# Fitting a nanobody to a strand of a TonB family protein

How does a binder satisfy a strand's backbone hydrogen bonds, cover the hydrophobic side chains beside it and accommodate a charged arginine, all at once? That is the problem posed by this site on a TonB family protein from Hydrogenophaga.

Target: MKAITVVAPDYPKWISKVHSGSVLIRFTINPLGLVTGVTPRPDDNPELVRLMTEALETWRFEPPLRDGKPTSVRMNLPFRFAVQ

Starting nanobody: QVQLQESGGGLVQAGGSLRLSCAASGGTSDIGSMAWFRQAPGKAREFAAGIDLLFGRTDYEDSVKGRFTISRDNAKNTMYLQMNSLKPEDTAVYYCAADTGIRVGGGYRPGDMAYWGKGTQVTVSS

In silico complex, binder last:
């Protein structure tokens, strides 16, 4: 599975001084290579979740294949937002 | 379990260059970022350079900017630190470290790193 566009969230220094931490986000790469089903943990920082979700919605992948046929892939990735 | 192995350390004269390597093995799909830390005699372990493995962004401690370059070969699961224009104050044990979190931004702290190598000595003589 290859990424076409993967862009980091916009996380400026002034936000990092107020909001920092880790978020664990589940999402699906669908058969068209688009991100769907973005699901954070309930207790993760909602501002960090918002920043990450905004970035995820722009991501593009080559359509994932299973046995040569388009498929969906589930992802569960931890993202670290550290104070700058 | 992820294992990190450094190589490339040694003795070099001031103004010289070294390239450090850190090979990662085991459950490497869980690694989201990697970094080099260094510890001079009698001092705390400090950040030198870091690289995020998803976005490819790099960060450097001020005293090494322009002299050190961190890079990664994804196919080989290997991180490199090219160290140019070396100074005696660069003398330290250099540690490879890895974090499971994909780094969006911010400072690299030793407490954030999940895995550590055993270190490789770099000695820069006058």

All structures and outcomes here are computed, not measured. Numbering is sequential along each chain and follows no antibody scheme.

Initially, the binder's CDR3 residues I102 and V104 pair with the backbone of target P78 and R80, while binder D99 and D112 form salt bridges to that arginine. CDR2 covers target V6 through P9 and W59. Every mutation is in the binder, and the starting design is the current lead until replaced.

## Round 1: L54I, V104N, D112Q

Is this variant an upgrade or a downgrade?

Prediction: A large downgrade. No reliable pose emerges. Binder V104 normally nestles among target P9, Y11, F79 and F81, probably poor company for polar asparagine. D112Q also removes a charge paired with target R80, so the blame cannot be assigned.

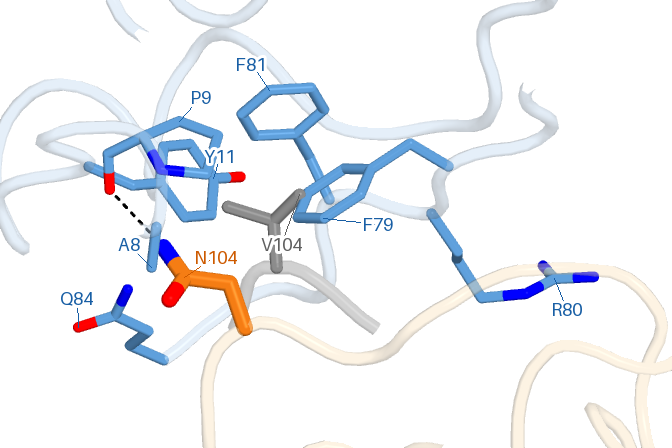
V104N near target P9, Y11, F79 and F81, with the old side chain gray, the new orange and target residues blue. These views use one predicted model apiece and draw its polar contacts as dashes; only those that persist from model to model count as bonds in the text.

## Round 2: F55Y, G101V, G107S

What do these mutations do to binding?

Prediction: They greatly impair it. Binder Y55 loses contact with target P9, perhaps because its hydroxyl suits this nonpolar patch poorly. Binder V101 meets target P78 and R80, while the new serine finds no lasting partner.

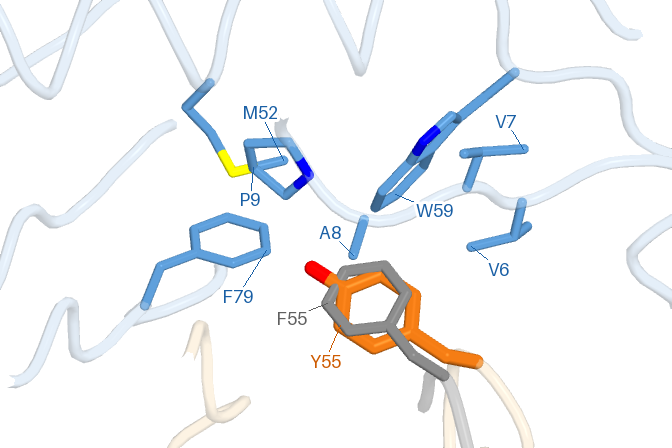
F55Y beside target V6, A8, P9 and W59.

## Round 3: F55L, T100S, G101R

Is this variant predicted to bind more strongly than the current lead?

Prediction: Yes, and it becomes the current lead with all three mutations. Where glycine only grazes target P78, binder R101 lies along target P78, F79 and R80 and hydrogen-bonds to S22. That coverage plausibly outweighs the neighboring positive charges and binder D99's lost salt bridge.

Binder L55 retains target V6, A8 and W59, and binder S100 stays peripheral. Binder V104 trades contact with target F79 for a backbone hydrogen bond to A82.

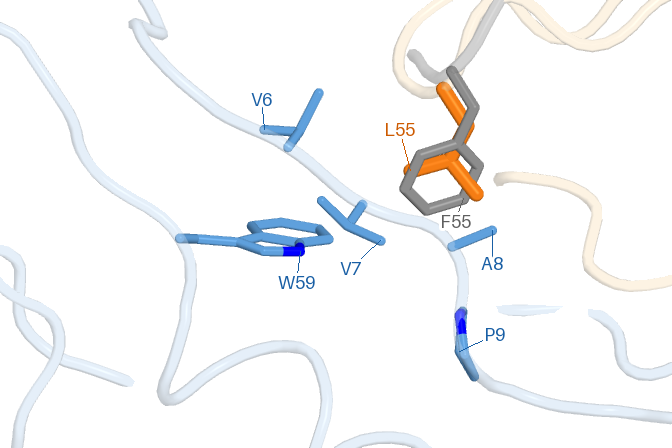
F55L beside target V6, A8, P9 and W59.

## Round 4: L55V, R57Y

Does this pair upgrade or downgrade binding?

Prediction: It downgrades it severely, leaving no dependable pose. Valine may be too short to cover target V6, A8 and W59, and tyrosine replaces an arginine that now hydrogen-bonds to target Q84.

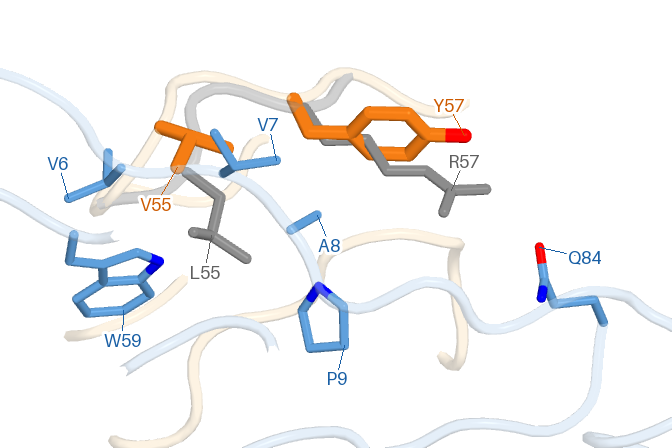
L55V and R57Y overlaid on the lead's pose, near target A8, W59 and Q84.

## Round 5: R57T, I102W

How do these mutations affect binding?

Prediction: They impair it badly, and the binder's placement is uncertain. Binder I102 rests against target L77 and F79 while pairing with the strand, an arrangement that bulky tryptophan could disrupt. Binder R57's link to target Q84 is also at stake.

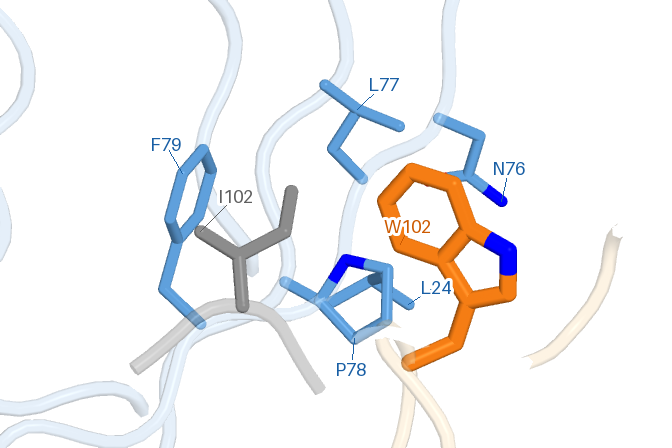
I102W overlaid on the lead's pose, near target L77, P78 and F79.

## Round 6: L54I, G105Q, G107Y

Is stronger binding expected here?

Prediction: No, much weaker, with no settled pose. Isoleucine reshapes the side chain touching target W59. Both glycines skim the target's tail around A82, where larger residues may crowd the loop or restrict its turn.

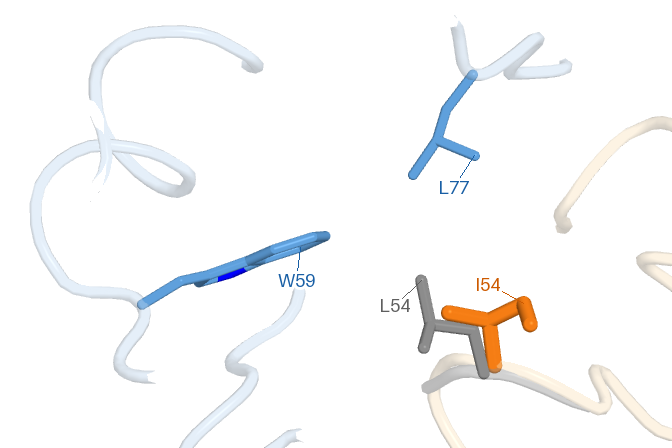
L54I overlaid on the lead's pose, near target W59 and L77.

## Round 7: R101F, R103D, D112R

Is this combination an upgrade or a downgrade?

Prediction: A large downgrade. Binder F101 covers the same target residues as arginine, and binder D99 regains its salt bridge. However, binder D103 scarcely reaches target R80, and D112R turns a salt bridge to it into a contact between like charges, a plausible cause of the loss.

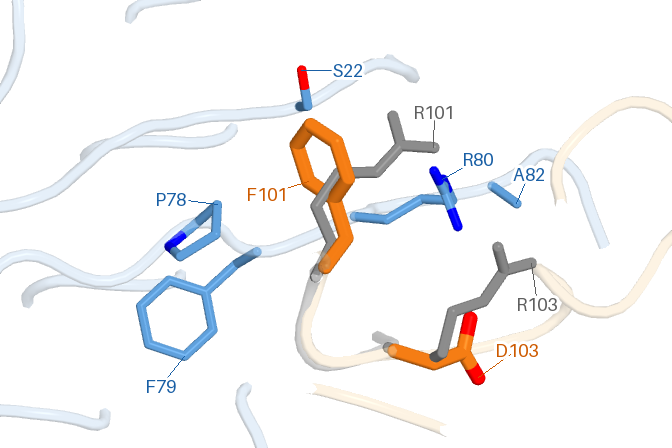
R101F and R103D beside target S22, P78, F79 and R80.

## Round 8: L55K, R101V, R103E

What happens to binding with these mutations?

Prediction: It is greatly impaired. The binder docks differently, with its V101 against target S72, V73 and R74, and its E103 salt-bridged to target R26 and R74. Binder K55 has no consistent contact, perhaps because charge is unwelcome on leucine's hydrophobic patch.

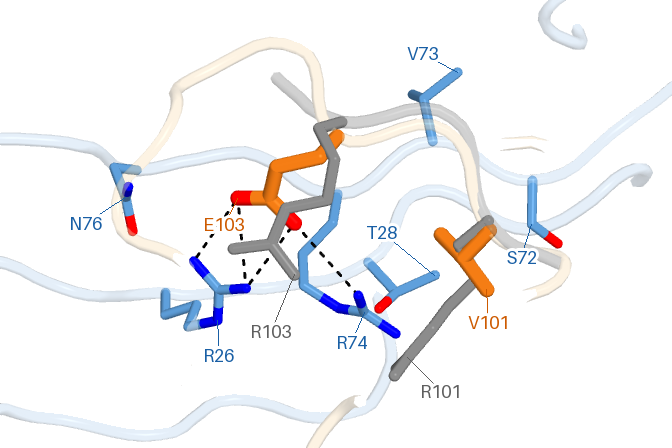
R101V and R103E near target R26, S72, V73 and R74, with the old binder overlaid on the variant's pose.

## Round 9: R57H, I102W, V104H

Is this variant modelled as stronger than the current lead?

Prediction: No, far weaker. It cannot be placed reliably. Both strand-pairing binder residues acquire rings, which may fit poorly against target L77 and F81 and hold the backbones apart.

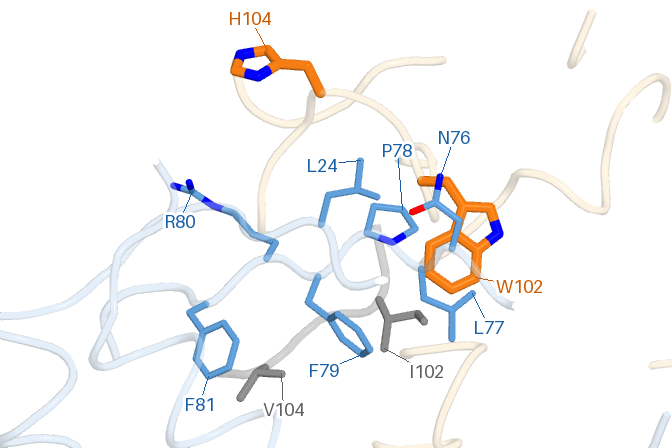
V104H and I102W overlaid on the lead's pose, near target L77, F79 and F81.

## Round 10: L55A, V104T, D112Y

For binding, is this an upgrade or a downgrade?

Prediction: A steep downgrade, without a trustworthy pose. Alanine offers target W59 less surface, threonine brings a hydroxyl toward target P9 and F81, and tyrosine cannot salt-bridge to target R80. Any of these could contribute.

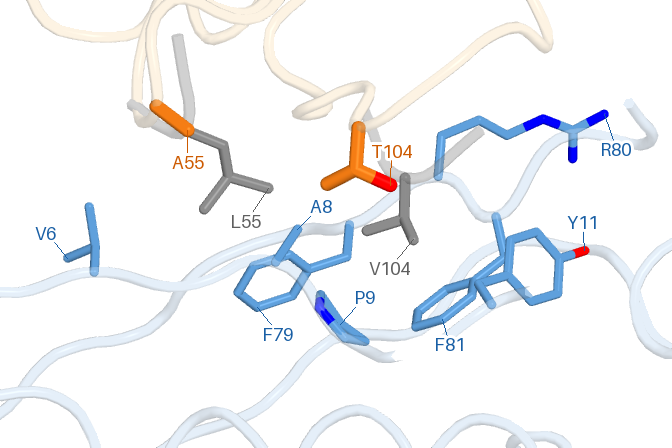
V104T and L55A overlaid on the lead's pose, near target V6, P9 and F81.

## Round 11: G107L, D112A

What does this pair do to binding?

Prediction: It sharply impairs binding and leaves the pose unresolved. Alanine removes a carboxylate paired with target R80, while leucine may lack room where glycine brushes target A82 and V83.

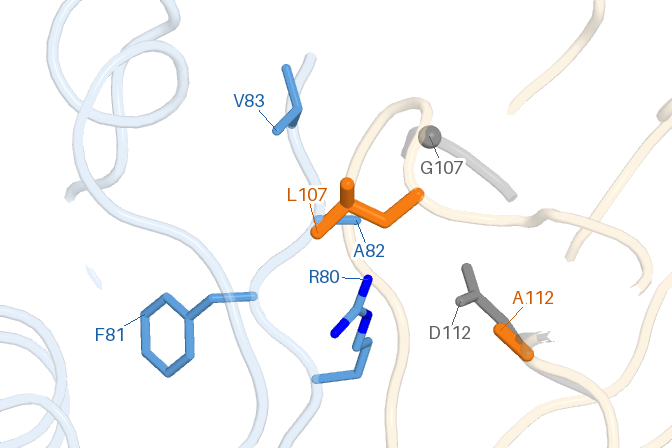
G107L and D112A overlaid on the lead's pose, near target R80, A82 and V83.

## Round 12: R101S, G105S, G106W

Is this variant expected to bind more tightly?

Prediction: No, much more weakly. Binder S101 only grazes the surface that arginine covers, binder S105 finds no steady partner, and the tryptophan merely brushes target A82 and V83. The pose shifts, and binder L55 loses target W59. Reduced packing probably contributes.

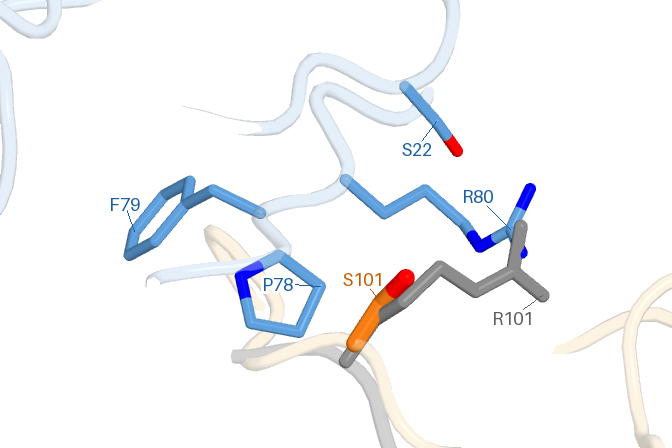
R101S beside target S22, P78, F79 and R80.

## Round 13: L54M, R57N

Is this pair an upgrade or a downgrade?

Prediction: A large downgrade. Binder M54 keeps target W59 and adds V6, but binder N57 loses the hydrogen bond to target Q84 and the pose moves. These contacts do not readily explain so large a loss.

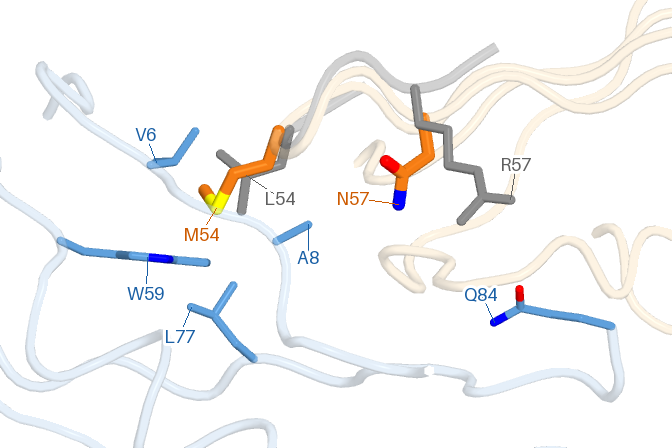
L54M and R57N near target V6, W59 and Q84.

## Round 14: I102L, V104I, G105N

How does binding respond to these mutations?

Prediction: It is severely impaired, and no convincing pose forms. Binder positions 102 and 104 remain aliphatic, so exact shape may matter against target L77, F79 and F81. Alternatively, the loop may need the flexibility of its G105.

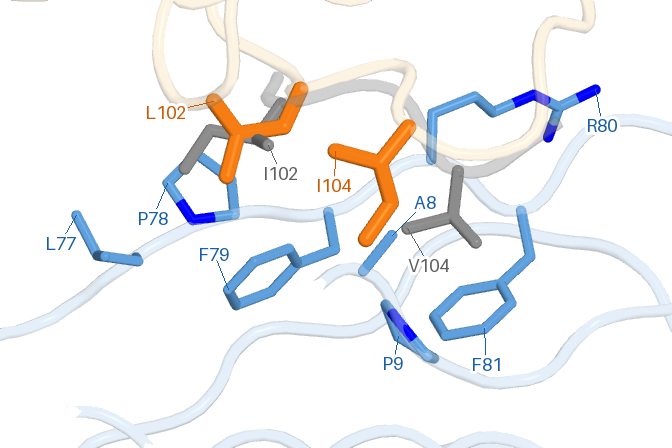
I102L and V104I overlaid on the lead's pose, near target P9, L77, F79 and F81.

## Round 15: R57Y, G105A, G106K

Is this a stronger predicted binder than the current lead?

Prediction: No, far weaker, with uncertain placement. The arginine bonded to target Q84 goes, along with two glycines. Those glycines hardly touch the target, so any value they have probably lies in shaping the loop.

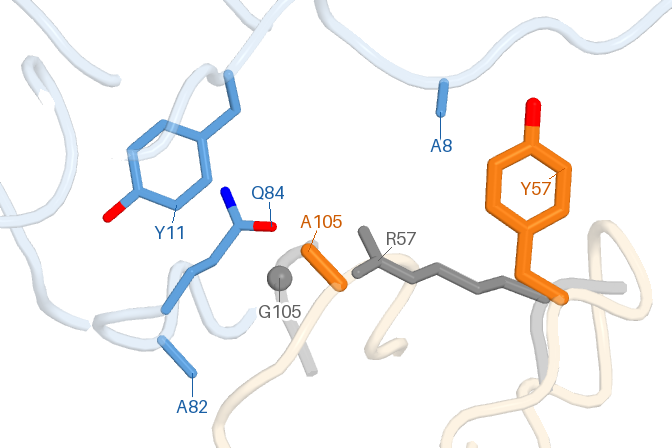
G105A and R57Y overlaid on the lead's pose, near target Y11, A82 and Q84.

## Round 16: R101F, R103Q

Is this variant an upgrade or a downgrade?

Prediction: An upgrade, and both mutations join the current lead. Binder F101 covers target S22, P78, F79 and R80, and binder Q103 hydrogen-bonds to that arginine. Removing two nearby positive charges plausibly relieves repulsion while preserving packing.

Binder D99 regains its salt bridge, binder R109 bonds to the backbone of target V83, and binder V104 recovers target F79 but loses its bond to A82. R101F also appears in round 7, so its companions matter.

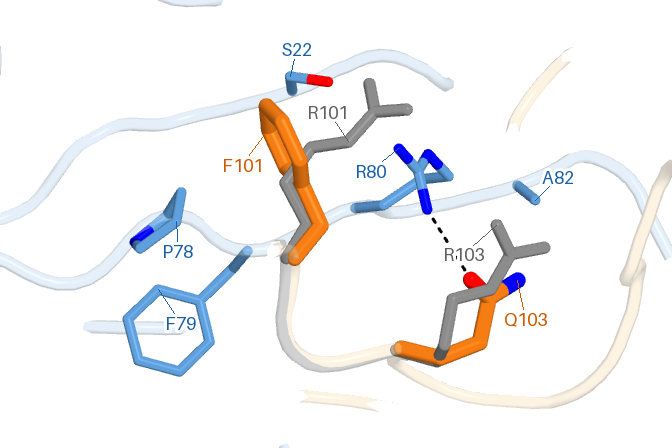
R101F and R103Q beside target S22, P78, F79 and R80.

## Round 17: L54E, F101P, G106A

What do these mutations do to binding?

Prediction: They greatly impair it, and no pose is reliable. Glutamate puts charge beside target W59. Proline gives up the aromatic ring's packing and may distort the backbone next to strand-pairing binder I102.

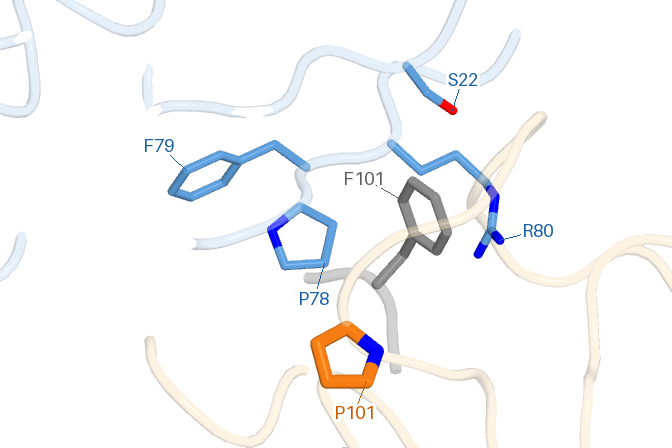
F101P overlaid on the lead's pose, near target S22, P78, F79 and R80.

## What this target wants

The best design comes from round 16 and carries F55L, T100S, G101F and R103Q relative to the start. Its pose is modelled with confidence, and its predicted binding is far better than the starting design's.

Final nanobody: QVQLQESGGGLVQAGGSLRLSCAASGGTSDIGSMAWFRQAPGKAREFAAGIDLLLGRTDYEDSVKGRFTISRDNAKNTMYLQMNSLKPEDTAVYYCAADSFIQVGGGYRPGDMAYWGKGTQVTVSS

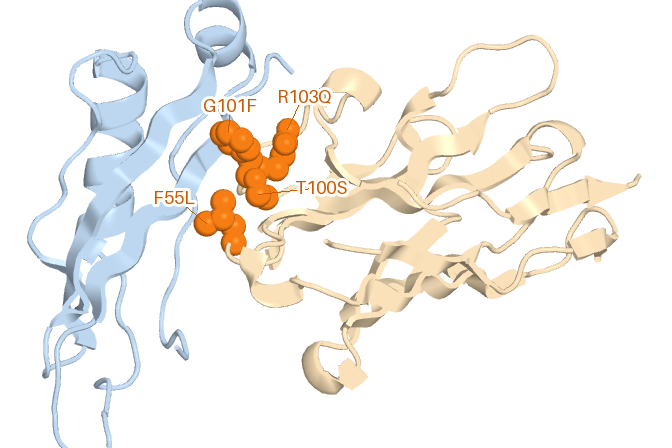
The whole final complex, with the target pale blue, the binder pale orange and side chains that differ from the start as orange spheres.

Because mutations always come in groups, preferences at single positions are inferences. The predictions favor a CDR3 that pairs with the target strand through binder I102 and V104, with a large side chain at 101, best an uncharged phenylalanine, lying across it. Around target R80, they favor a neutral hydrogen-bonding Q103 and acidic D99 and D112 on the binder. In CDR2, they favor leucines at 54 and 55 against target W59, with binder R57 retained.

They disfavor designs that add polarity or bulk at binder 102 or 104, shrink or charge the CDR2 leucines, remove the acid at binder 112, or replace the CDR3 glycines at 105 to 107.